Tuning a minibinder against the toxin RelE

An arginine near the end of a helix, its long hydrocarbon stem tipped with positive charge, marks this site on addiction module toxin RelE from unclassified Acidobacteriota. Every structure and binding change here is a computer prediction, with nothing observed in the lab.

The target: MIIITEERLIEYTKQHPDAASSLLRWGALVRAAKWRNVADTRRTFSHADPVGQCTIFNIKGNDYRLITGIDYGLQTVSLKHFLTHSEYNRGGWKKNC

The starting binder, 79 residues long: SSAERERAANEALRAGALEMADELREELGERYRGERRFRRRINRLLDRFGREARRRPADRVAAIIRRFDRELADLIRNR

Modelled complex:
């Protein structure tokens, strides 16, 4: 997969240093992956959660949520939001999905 | 200051990158358990990544990560 907002991944690690290894590992595995559908995505990340046009990943256990857009045809992943558990539960991110 | 915050952020990125390398060594080692030669190739890439991430200036770590990600993706696709 191609991460089309790559610089955001580095920015997120700088904003949340405790999540850096988990975010960087996520990025490495995504770039090595070739996902055709959500079932393939779940083989790489078993807790991946499709919500509308978004796919949500757990980062550093339950501490963070990474909100993405996946285009399986173009093989691209865009980074939309990186949220703490409490920010995620407020639900504001859904309007962009 | 802005420069001090940037230096601290880059050092945190280095630490995260090195921790990521340790995690990937374990995870990919398990995933490719029966592929001894391929695991050696992964481990050589991880060793080089770890050395570069430790030795280079912290402001170069983001570029080192991008190169590693490309090389790992190529290695896995071409196994």
């Amino acid at each position: 997969m191609i991460i089309i907002t790559e610089e955001r991944l580095i920015e997120y690690t700088k904003q949340h240093p405790d999540a850096a290894s988990s975010l960087l590992r996520w990025g490495a595995l995504v770039r090595a992956a070739k996902w055709r559908n959500v079932a393939d995505t779940r083989r790489t990340f078993s807790h991946a959660d499709p919500v509308g046009q978004c796919t949500i990943f757990n980062i550093k256990g339950n501490d963070y949520r990474l909100i993405t857009g996946i285009d399986y045809g173009l093989q691209t992943v865009s980074l939309k939001h990186f949220l703490t558990h409490s920010e995620y539960n407020r639900g504001g991110w859904k309007k962009n999905c | 200051s802005s420069a001090e915050r940037e230096r601290a952020a880059n050092e945190a990125l280095r630490a995260g990158a090195l921790e990521m390398a340790d995690e990937l060594r374990e995870e990919l080692g398990e995933r490719y358990r029966g592929e001894r030669r391929f695991r050696r190739r992964i481990n050589r890439l991880l060793d080089r990544f770890g050395r570069e991430a430790r030795r280079r200036p912290a402001d170069r770590v983001a570029a080192i990560i991008r190169r590693f990600d490309r090389e790992l993706a190529d290695l896995i696709r071409n196994r």

The binder meets the target with helices 1 and 3. Each variant is built on the current lead, the best design so far, and compared with it. Substitutions are always in the binder.

How does A73→Q affect the bound state? It is predicted to destabilise it severely. In helix 3, A73 rests against target R31 and A32, whereas glutamine keeps only R31. The longer side chain probably does not fit. The starting binder remains the lead.

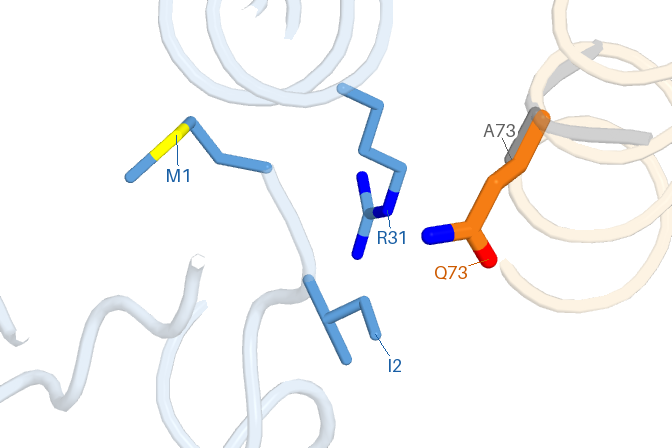
A73→Q near target M1, I2 and R31, with the old binder laid onto the new pose, the old side chain gray, the new one orange and target residues blue. Each close-up shows one of several predicted models, with close polar atoms joined by dashes; the discussion ignores those that don't recur across predictions.

With L72→Q and A73→V, does the binder fare better or worse than the current lead? Far worse, in the model. L72 only grazes target A28, while Q72 packs against it and hydrogen bonds to its backbone. V73, however, loses target A32. Crowding at 73 is plausible again, though the two effects cannot be separated.

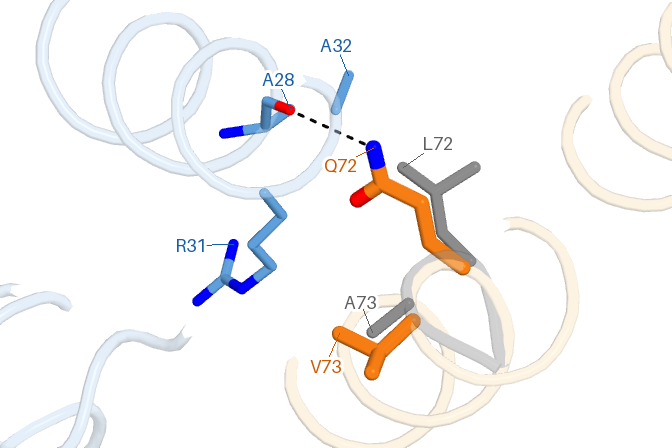
L72→Q and A73→V with target A28, R31 and A32, the old binder laid onto the new pose.

Is there any binding benefit from A12→N? Yes, a predicted one. Both residues sit against target P17 from helix 1, and the new contact appears elsewhere, a hydrogen bond from binder E23 to target S21. Asparagine may subtly reseat the helix. This variant becomes the current lead.

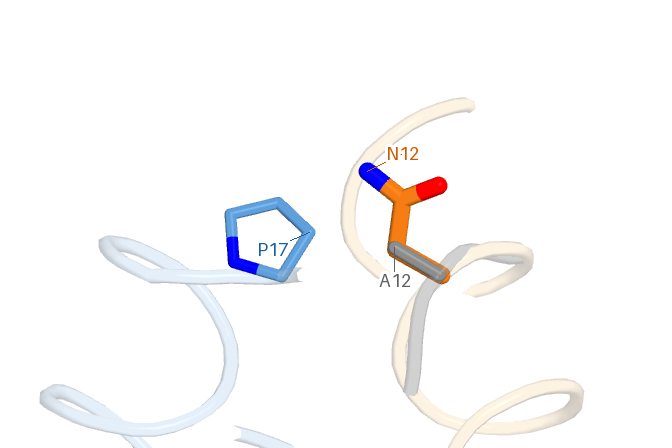
A12→N beside target P17.

What does G16→A do to binding? It is expected to impair it. G16 in helix 1 skims target A20, S21 and L24. Alanine packs against A20 and S21, but binder A9 and N10 lose target K14, and N12 loses target P17. Even a methyl group seems to prop the helix away.

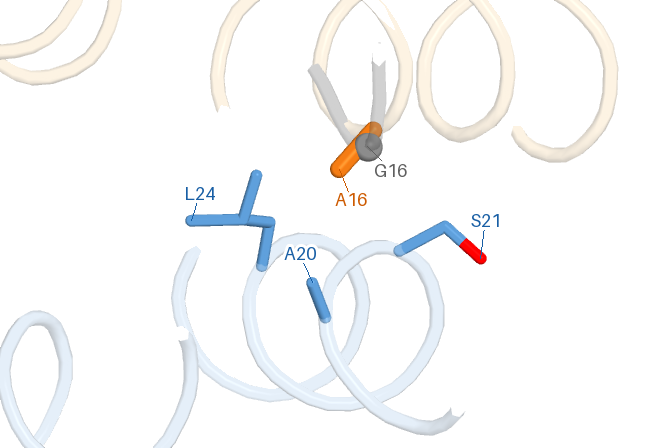
G16→A with target A20, S21 and L24.

Is the variant with R66→F and R77→N a downgrade? No, a predicted upgrade. In helix 3, R66 touches target E6, and phenylalanine adds nonpolar contact with target I10. R77 puts a positive charge near target K34, whereas neutral asparagine packs against that lysine and hydrogen bonds to the backbone of target A32. Either could help, and both carry into the new lead.

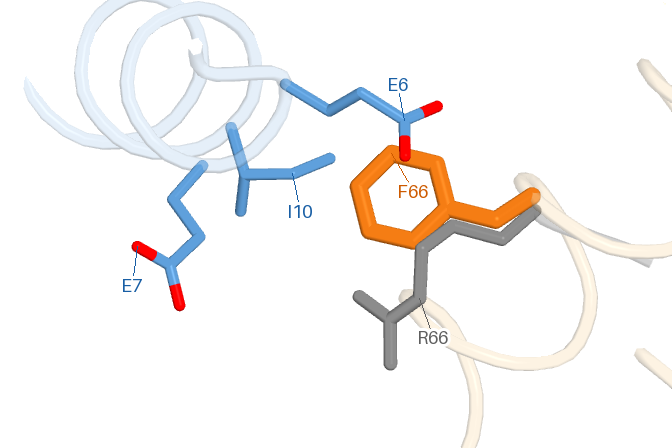
R66→F with target E6, E7 and I10.

What is the impact of A73→Y on the bound state? The model finds it greatly destabilised. Unlike alanine, tyrosine touches target R31 without A32, and binder N77 loses its hydrogen bond to A32 too. The ring looks too bulky for such close quarters.

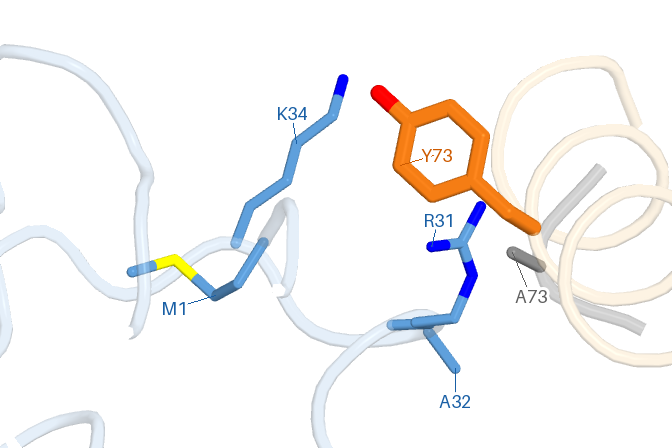
A73→Y with target M1, R31, A32 and K34.

Does the binder hold the target more or less tightly after M20→L? Much less tightly, by prediction. M20 in helix 1 lies across target S21, L24 and R25, but with leucine the model cannot place the binder reliably. A flexible, unbranched chain may fit where a branched one cannot, though there are no dependable new contacts to confirm it.

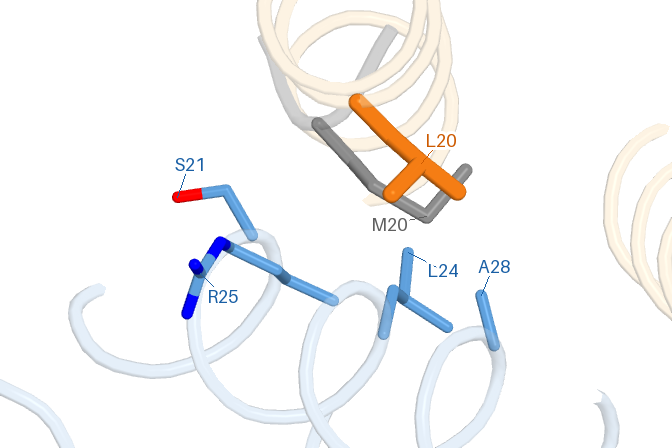
M20→L with target S21, L24, R25 and A28.

Any benefit from L28→I with I76→K? None, and the predicted cost is large. L28 in helix 1 and I76 in helix 3 only brush target L29 and A32, respectively. The variant has no trustworthy pose, so the cause stays open. Adding positive charge near a positive region of the target is one possibility.

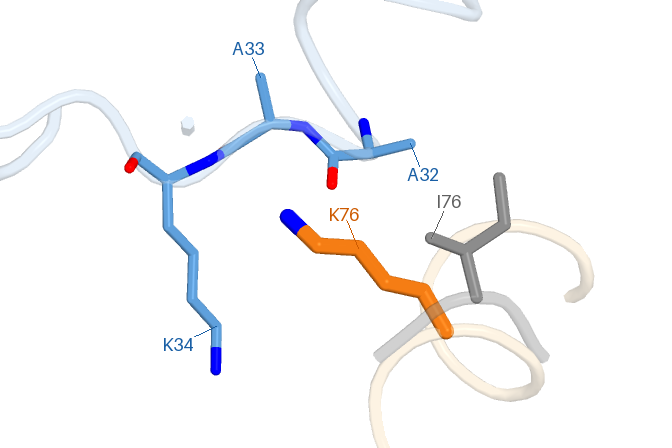
I76→K near target A32, A33 and K34, with the variant laid onto the earlier design's pose.

What do A9→M and D69→E do to binding? They weaken it in the model. In helix 1, M9 packs against target K14 as alanine does. In helix 3, E69 keeps the aspartate's contact with target A28, adding a hydrogen bond to its backbone and a salt bridge to target R31. These apparent gains do not explain the decline, and the lead stands.

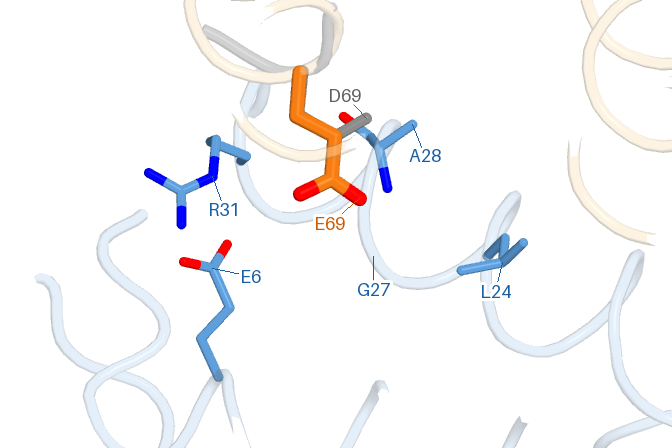
D69→E with target E6, L24, G27, A28 and R31.

Should N10→D with L72→F count as a downgrade? No, the prediction is essentially a sideways move. D10 turns a hydrogen bond with target K14 into a salt bridge. F72 spreads over target A28, L29 and A32, where leucine only grazes A28, but binder L24 loses target L29. The changes may cancel, and neither is kept.

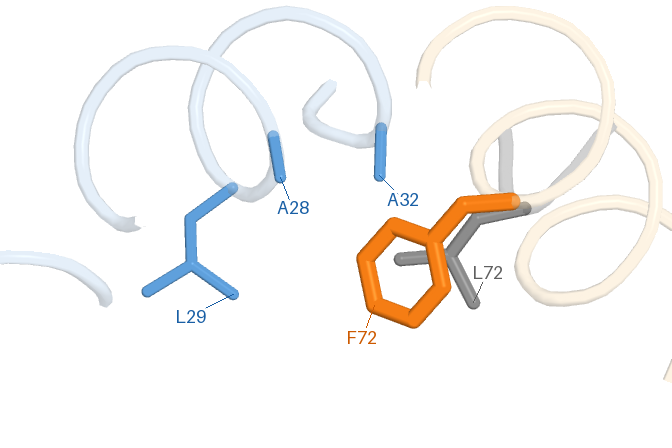
L72→F with target A28, L29 and A32.

How does the bound state respond to D69→F? It is predicted to be stabilised. Aspartate packs only against target A28, while the ring covers target L9, L24, G27, A28 and R31. A glycine and an alanine leave room on a helix face, and burying this largely nonpolar patch probably explains the gain. Binder N12 also picks up a hydrogen bond to the backbone of target P17. F69 joins the lead.

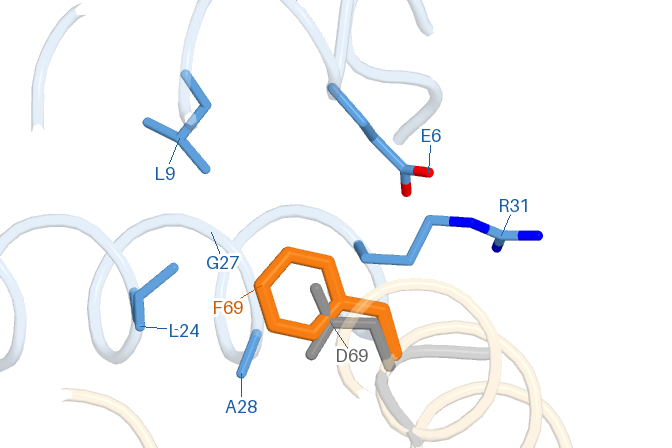
D69→F with target E6, L9, L24, G27, A28 and R31.

Is the variant with N12→G and N77→R a stronger or weaker binder than the current lead? Neither, as computed binding is about equal. Glycine gives up target P17, and arginine trades the hydrogen bond to target A32 for like charges near target R31 and K34. Regained hydrogen bonds, from binder N10 to target K14 and binder E23 to target S21, may compensate. The lead keeps both asparagines.

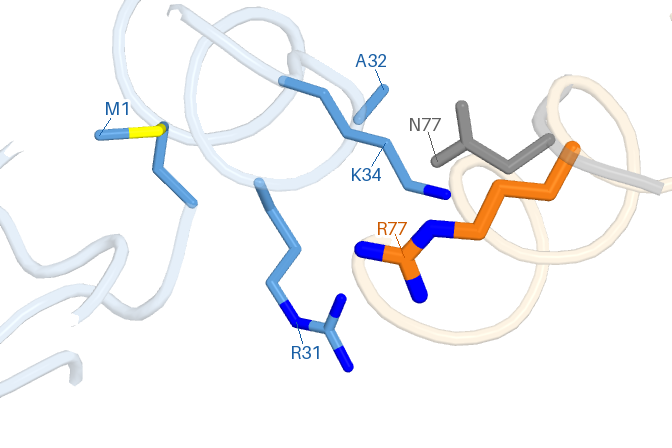
N77→R with target M1, R31, A32 and K34.

Does binding benefit from F68→E with N77→E? No, the pair is a major predicted liability. E77 forms a salt bridge with target K34 in place of the hydrogen bond to target A32. F68 barely reaches target A28, and E68 makes no lasting target contact. The ring may support the binder's own core, but neither substitution is tested alone.

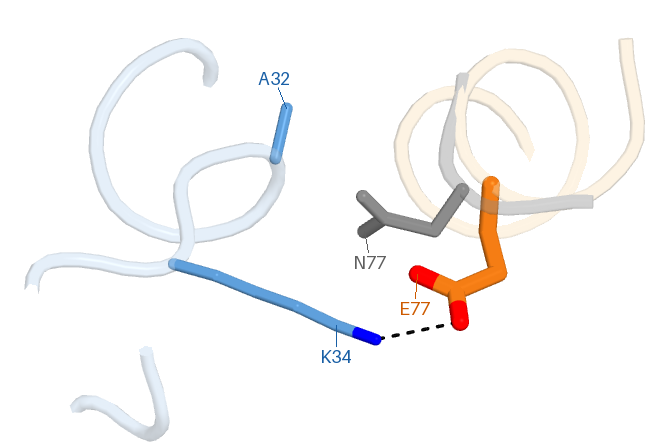
N77→E with target A32 and K34.

What do A9→Y and E27→Y do to binding? They leave it about unchanged in the model. Y9 still meets target K14, while Y27, further along helix 1, swaps a salt bridge with target R25 for packing against target L29. That may be an even trade, and the lead stays.

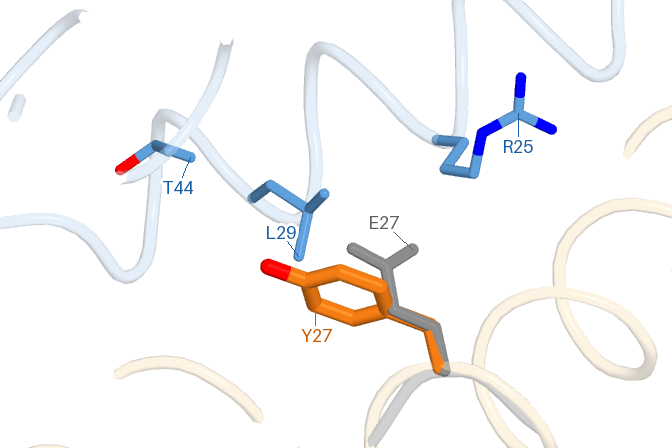
E27→Y with target R25, L29 and T44.

Is F66→M a step down? No, it is predicted to be roughly level. Methionine keeps target E6 and E7 but loses I10, while hydrogen bonds shift along binder helix 1. The ring appears dispensable, although F66 stays in the lead.

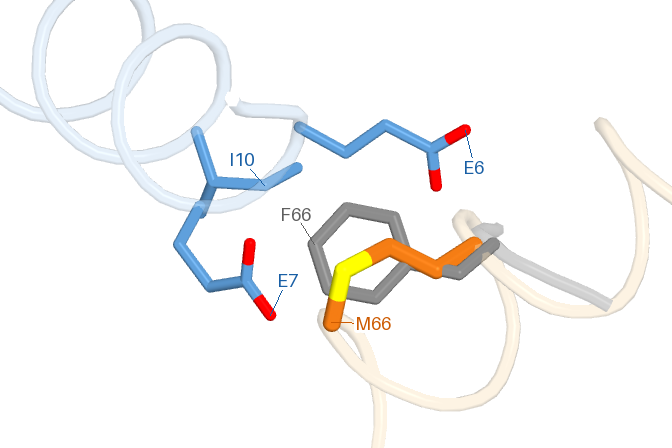
F66→M with target E6, E7 and I10.

How does L28→E affect the bound state? Its computed stability hardly moves. Both side chains only skim target L29, and binder E27 gains some packing against target R25. This position seems peripheral enough to tolerate a charge, and the lead is unchanged.

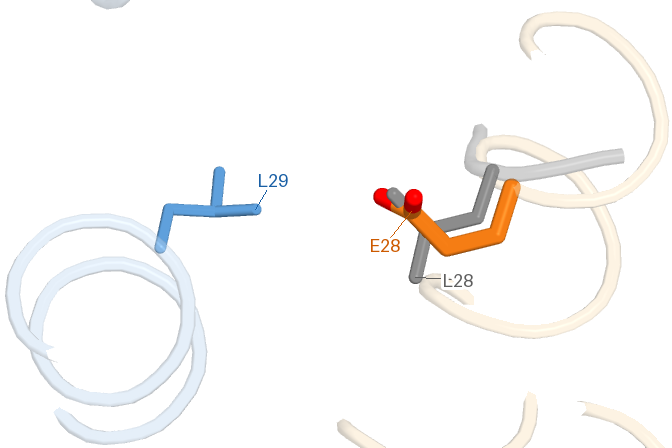
L28→E beside target L29.

Do N12→D and A73→Y leave the binder with a firmer or looser grip on the target? Far looser, the model predicts. D12 still touches target P17 but loses the backbone hydrogen bond, since a charged carboxylate cannot donate one. Y73 again loses target A32, and binder N77 lets go of target A32 and K34. Tyrosine alone is very costly in an earlier lead, so it is the likelier cause.

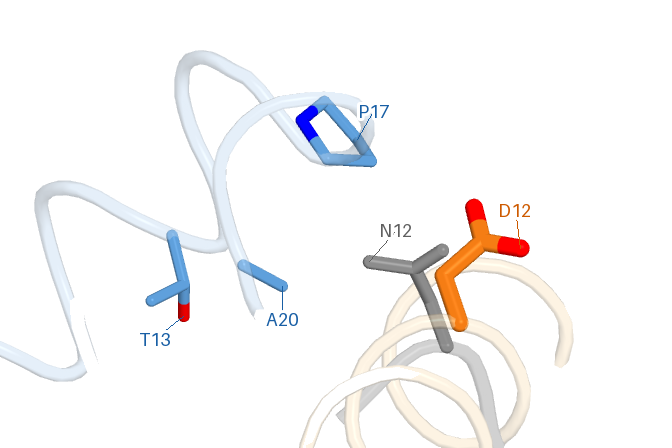
N12→D with target T13, P17 and A20.

The best design overall carries A12→N, R66→F, D69→F and R77→N. It has a confidently modelled interface and is predicted to bind far better than the start.

Its sequence: SSAERERAANENLRAGALEMADELREELGERYRGERRFRRRINRLLDRFGREARRRPADRVAAIIFRFFRELADLINNR

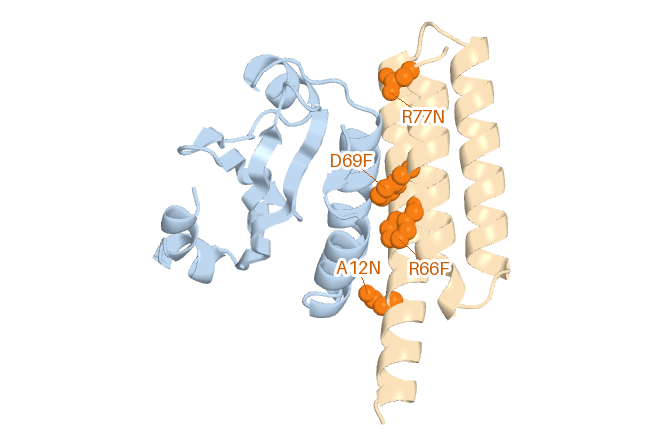
The final complex, with the target pale blue, the binder pale orange and side chains that differ from the start as orange spheres.

The predictions favor a nonpolar centre with close-fitting neighbours. Binder position 69 does best with an aromatic ring over target L9, L24, G27, A28 and R31, alongside binder L13 and I65 on target L24. Position 20 favors methionine over leucine, and 66 accepts phenylalanine or methionine. Small residues matter too: glycine suits 16, and alanine suits 73, where every variant with something larger loses target A32 and fares far worse.

At the edges, the model favors asparagine at 12 and 77, hydrogen bonding to the target backbone at P17 and A32, though neither looks essential. It argues against adding bulk at 16 or 73, branching at 20, and relying on extra salt bridges, since no variant that adds one to target K14, R31 or K34 improves predicted binding.